A two-helix minibinder against a DUF1934 protein

The binder covers a surface of the target, a DUF1934 domain-containing protein from Bacillota, made mostly of strands and bordered by acidic loops. All structures and binding outcomes here are computed, not measured.

Target sequence: MEGNVKVHVESRTRLPDMEDVLHFRGSGTLERTPSGWQLRYQARSDEDGSLMTSELWLEDCGCVTLRSGNSYRMRLDPAAPTALHLPTEEGVLALDVAAHELLWELEQEEQGHITLDYSLHMGQTPVSALTVRLELYQE

Starting binder, 65 residues: MKTPEEKRKEQKEKIKKDLKKLLKEYKKKKKEAEKNGDSEELEKLFKELIKILALYVLFLIYFPN

The two are predicted to dock like this:
Amino acid sequence: MEGNVKVHVESRTRLPDMEDVLHFRGSGTLERTPSGWQLRYQARSDEDGSLMTSELWLEDCGCVTLRSGNSYRMRLDPAAPTALHLPTEEGVLALDVAAHELLWELEQEEQGHITLDYSLHMGQTPVSALTVRLELYQE
Amino acid sequence: MKTPEEKRKEQKEKIKKDLKKLLKEYKKKKKEAEKNGDSEELEKLFKELIKILALYVLFLIYFPN
């Protein structure tokens, strides 16, 4: 699957006291690269209409790089923890990113699937766990 | 009258301000607890920090721009 795609995104965030689920719908482009896949898309939240612009780099080796708008960029590596640096008005917060399951099926002609399952930690303590599921449909 | 975009921008700024205030209060309480050697208070404060960070992660997901 390559070219213009419709994108449906479910982002599930699990916190110590609660869980939040967001759904986004939009469109973008899926490109095969020498080392994997690149998805660029824009989508609006079903819940409040907020616009998200995102880019995913899916490497054949199994790593993922995610860029969310201009706010953050992180690398997901199933073999080793990575770091996420979050700028705040009170300084930069560093979180450890633990990737649990990074899967995608994009070779089919009409429909593709991406699952990113990861958690954010401060030291040994979980801050949140995220499951992001994308369904792609060829336009 | 405020447009939907203006309302969203105001909500974003309010949440950002609230998160900043929570983090400042955490830093102040942590300094005092460290000065007093209050390990029980430090453990409680760390749990509060985890909640603040979780809210900040949600904020970035809701307001990525």

Each candidate mutates the binder and is compared with the baseline, the best design so far.

Binder V57, in the second helix, rests against target L120. What does V57->L do?

Result: It ranks better and becomes the baseline. Leucine keeps target L120 and adds L86 and L95, probably because its extra length fills this hydrophobic patch more fully.

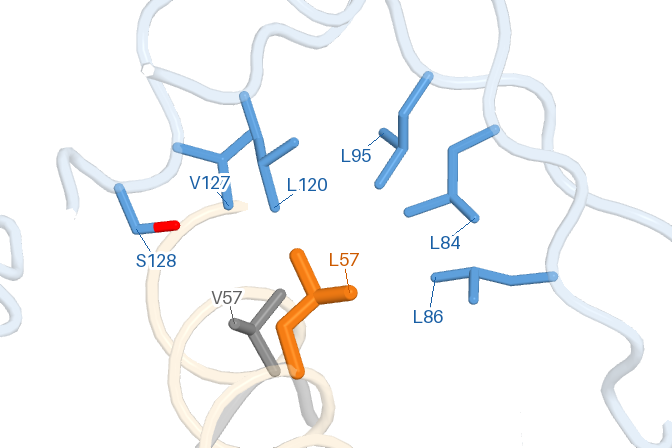
V57->L near target L86, L95 and L120, with the old side chain gray, the new one orange and target residues blue. Throughout, dashed lines are the polar contacts of just the one model drawn; the description keeps to bonds found in a majority of the models.

In the first helix, binder L19 only grazes target T88. How does L19->M fare?

Result: The candidate ranks worse. Methionine finds no lasting partner, and binder L23 loses target E90 and L93. Leucine may help position the helix.

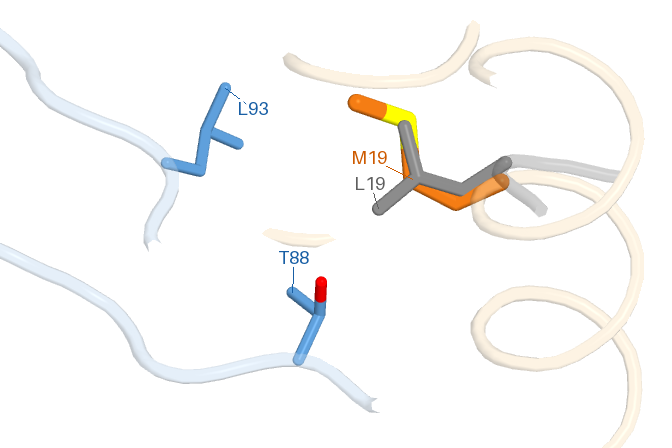
L19->M beside target T88 and L93.

Binder K24 lies against target E90, while Y62 hydrogen-bonds to target S11 and touches L22 and F24. What follows from K24->N/Y62->Q?

Result: The pair ranks worse, with no reliable placement on the target. Losing a positive charge or an aromatic ring could matter, but the effects cannot be separated.

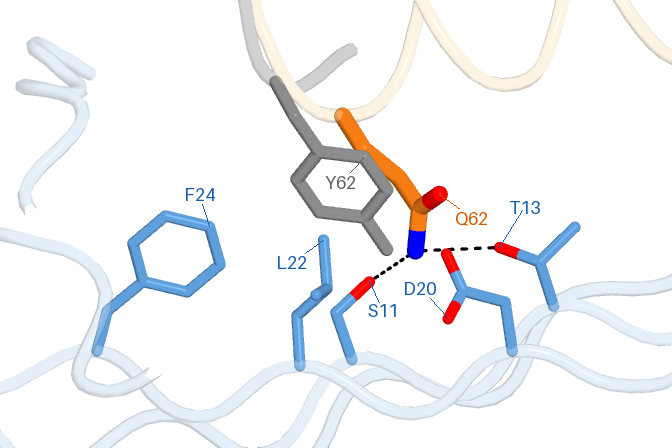
Y62->Q among target S11, T13, L22 and F24.

What about L19->Q, at the binder leucine that brushes target T88?

Result: It ranks far worse, and its pose is uncertain. Both replacements suggest that leucine's shape and hydrophobicity matter here, perhaps within the binder's own fold.

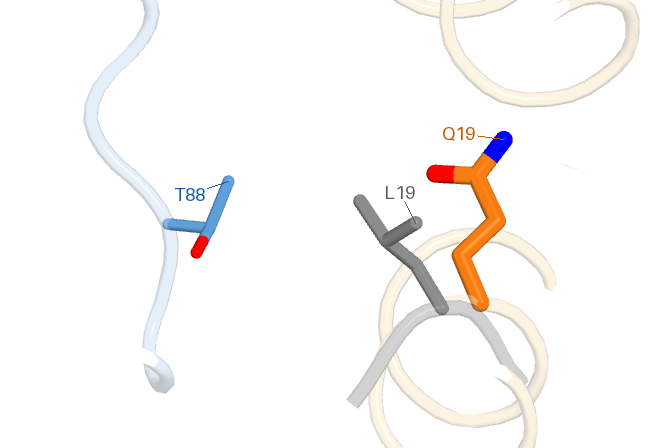
L19->Q near target T88, overlaid on the earlier design's pose.

Binder L23 contacts target E90 and L93, and L55 lightly touches target L15. How does L23->F/L55->F compare?

Result: This ranks far worse and yields no dependable pose. Either ring might crowd its surroundings.

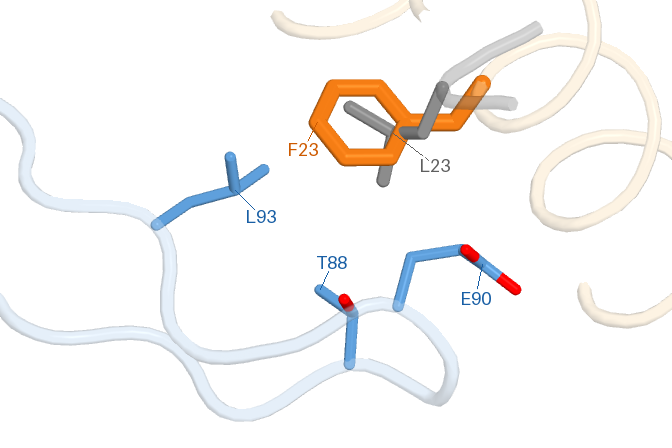
L23->F near target T88, E90 and L93, overlaid on the earlier design's pose.

K24->D/L55->F changes the binder lysine against target E90 and the leucine skimming target L15. What happens?

Result: The ranking is worse and the placement unclear. Aspartate could repel target E90, but L55->F may also contribute.

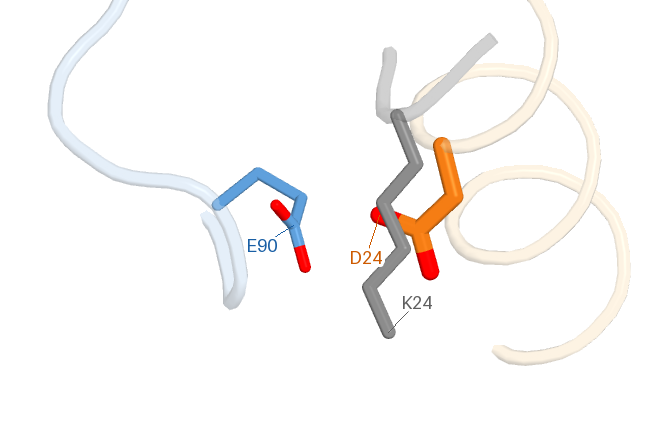
K24->D near target E90, overlaid on the earlier design's pose.

What does L23->M do alone, where the binder meets target E90 and L93?

Result: It ranks far worse, without a trustworthy pose. Since methionine is also hydrophobic, the site probably depends on leucine's branched shape.

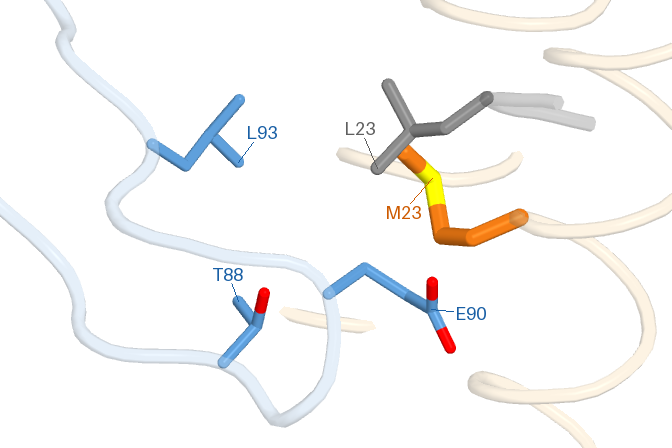
L23->M beside target T88, E90 and L93.

Binder L57 sits among target L86, L95 and L120. How does L57->F rank?

Result: About the same, so leucine stays. The ring keeps target L120 but trades the other two for Y72, L84 and L130. The patch seems broad enough for either shape.

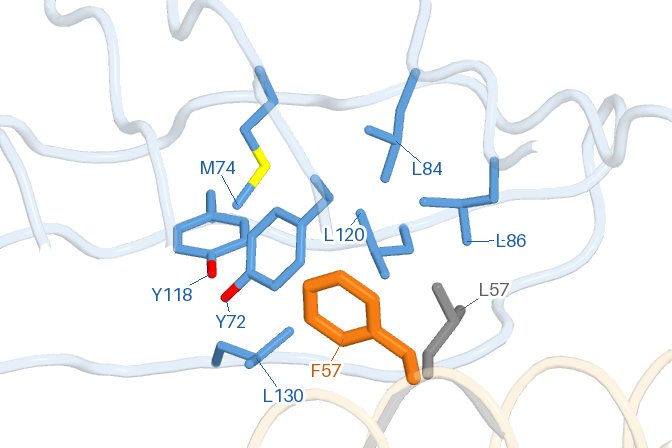
L57->F among target Y72, L84, L120 and L130.

Near the binder's N-terminus, P4 just reaches target D48. What is the effect of P4->L?

Result: The ranking hardly moves. Leucine settles against target D48, but a hydrophobic group probably gains little from a charged partner.

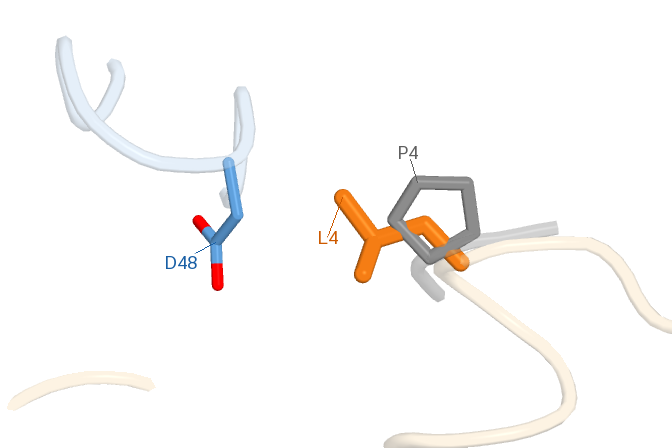
P4->L beside target D48.

Binder L53 presses against target M122 and V127. What comes of L53->R?

Result: The candidate ranks far worse and cannot be placed reliably. Burying a charge among these nonpolar side chains is the likely cost.

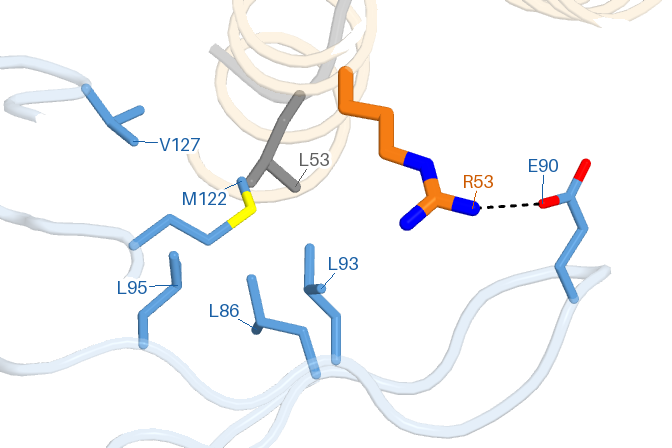
L53->R near target L93, M122 and V127.

Binder L58 contacts target T13. Where does L58->Y leave the design?

Result: It ranks far better and is the new baseline. Tyrosine keeps target T13, extends to D20 and L22, and hydrogen-bonds to D20. Its broad ring and polar tip appear to suit this mixed surface.

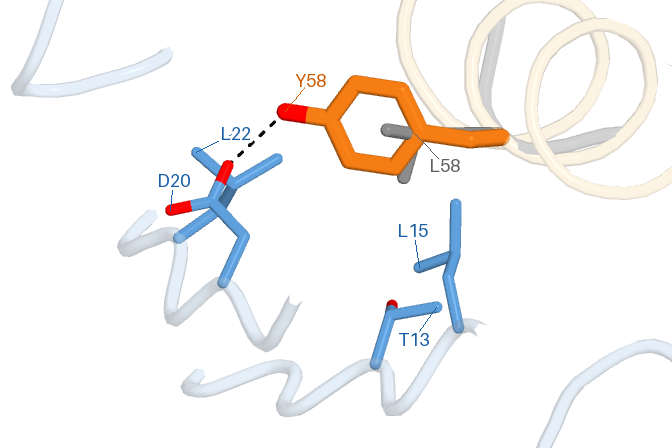
L58->Y among target T13, L15, D20 and L22.

Binder I50 lies on target M122, T125 and V127. How does I50->V compare?

Result: The two rank about level, and isoleucine stays. Valine loses target M122 but retains T125 and V127, which apparently suffice.

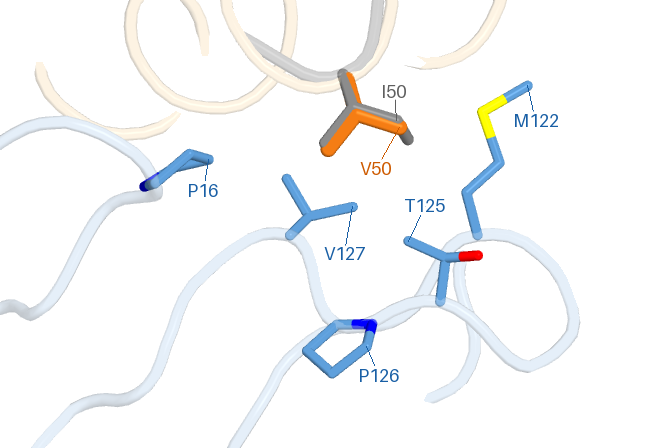
I50->V near target M122, T125 and V127.

Binder K16 grazes target E89, while Y58 covers target T13, D20 and L22 and hydrogen-bonds to D20. What does K16->Y/Y58->F do?

Result: There is little change, and neither mutation is kept. Binder Y16 touches target T88 and hydrogen-bonds to the E89 backbone. Binder F58 keeps all three partners without the hydrogen bond. The ring may matter more than the hydroxyl, though Y16 could be masking a loss.

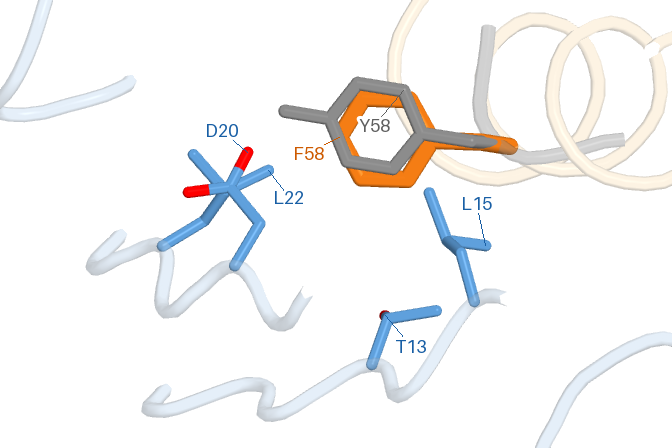
Y58->F among target T13, L15, D20 and L22.

Binder K20 leans on target E89 and E90. Binder Y62 hydrogen-bonds to target S11 and T13 and touches L22 and F24. How does K20->N/Y62->N fare?

Result: The pair ranks better, and both mutations enter the baseline. Binder N20 gives up target E90 but hydrogen-bonds to the E89 backbone. Binder N62 keeps both hydrogen bonds and target L22, losing F24. Short amides may fit these polar sites well, but neither can be credited alone.

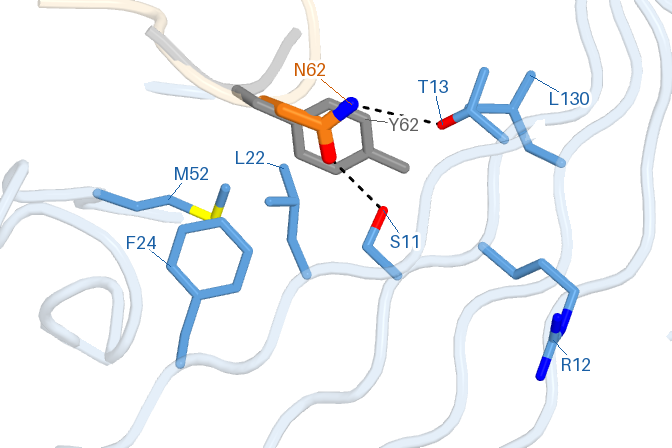
Y62->N among target S11, T13, L22 and F24.

Binder A54 nestles against target L15, P16 and V127. What happens with A54->G?

Result: It ranks about the same, and alanine remains. Glycine only brushes target L15 and V127, so the methyl group seems to contribute little.

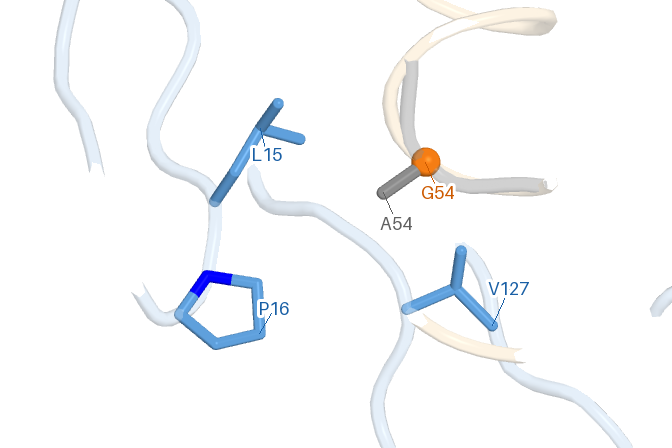
A54->G near target L15, P16 and V127.

Binder R8 forms a salt bridge with target D48. How does R8->P rank?

Result: Roughly even, so arginine stays. Proline loses the bridge and merely skims target D48 and S50. This charge pair appears dispensable, and the helix may tolerate proline so near its start.

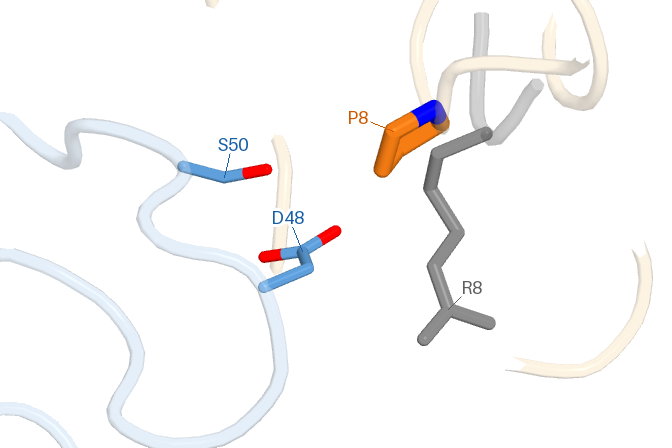
R8->P beside target D48 and S50.

Binder L60 touches target Y72 and makes a backbone hydrogen bond to S71. What follows from L60->M?

Result: The ranking is essentially unchanged, and leucine is retained. Methionine keeps target Y72 and adds L86, perhaps offsetting the lost hydrogen bond.

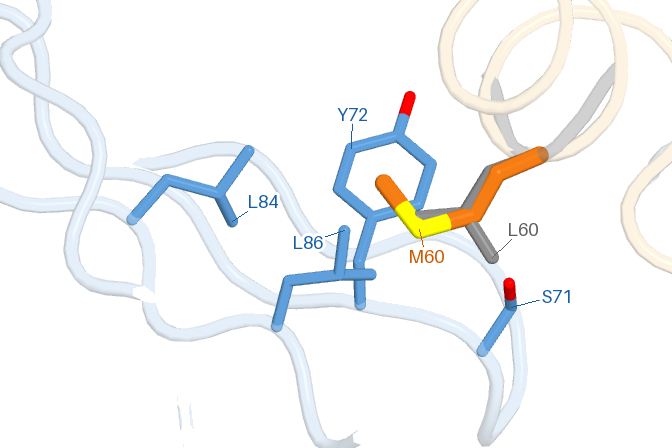
L60->M near target S71, Y72, L84 and L86.

Binder N62 hydrogen-bonds to target S11 and T13 and touches L22. What does N62->F do?

Result: It ranks about equal, leaving asparagine in place. The ring lies against target S11, L22, F24, L130 and V132, so hydrophobic contact may stand in for the hydrogen bonds.

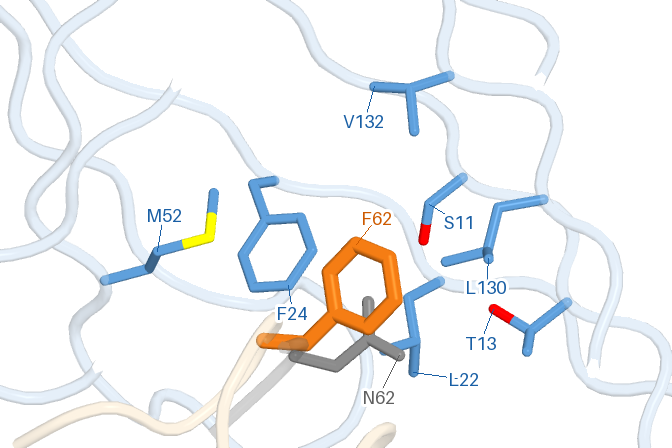
N62->F among target S11, L22, F24, L130 and V132.

The best design overall carries K20->N/V57->L/L58->Y/Y62->N. It ranks far better than the start, and its interface is predicted with confidence.

Final binder: MKTPEEKRKEQKEKIKKDLNKLLKEYKKKKKEAEKNGDSEELEKLFKELIKILALYLYFLINFPN

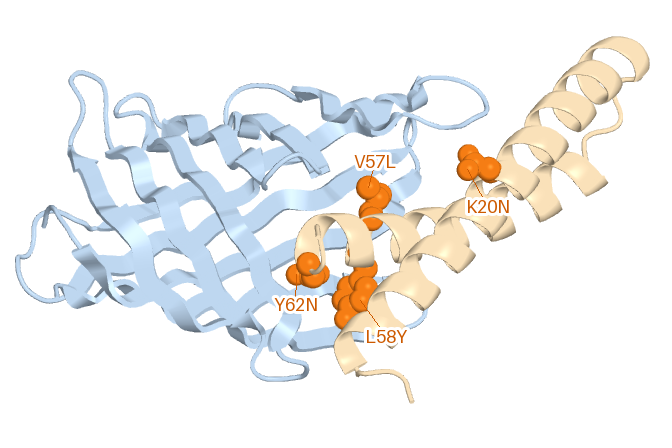
The final complex, with the target pale blue, the binder pale orange and side chains that differ from the start as orange spheres.

The predictions favor a binder whose second helix lays hydrophobic side chains across the target's strands. Binder position 53 suits leucine against target M122 and V127, and position 57 wants more bulk than valine, either leucine or phenylalanine, near target L120. Position 58 favors an aromatic ring over target T13, D20 and L22, with tyrosine giving the largest predicted gain. Position 62 accepts either asparagine, bonding to target S11 and T13, or phenylalanine, covering the nonpolar residues nearby. Binder positions 4, 8, 50, 54 and 60 tolerate the mutations tried.

Along the target's T88 to E90 loop, the predictions favor keeping binder L19 and L23, with N20 supported only alongside N62. They argue against arginine at 53, methionine or glutamine at 19, and methionine at 23. Replacing binder K24 or putting phenylalanine at 23 or 55 also looks unfavorable, though these mutations appear only in pairs.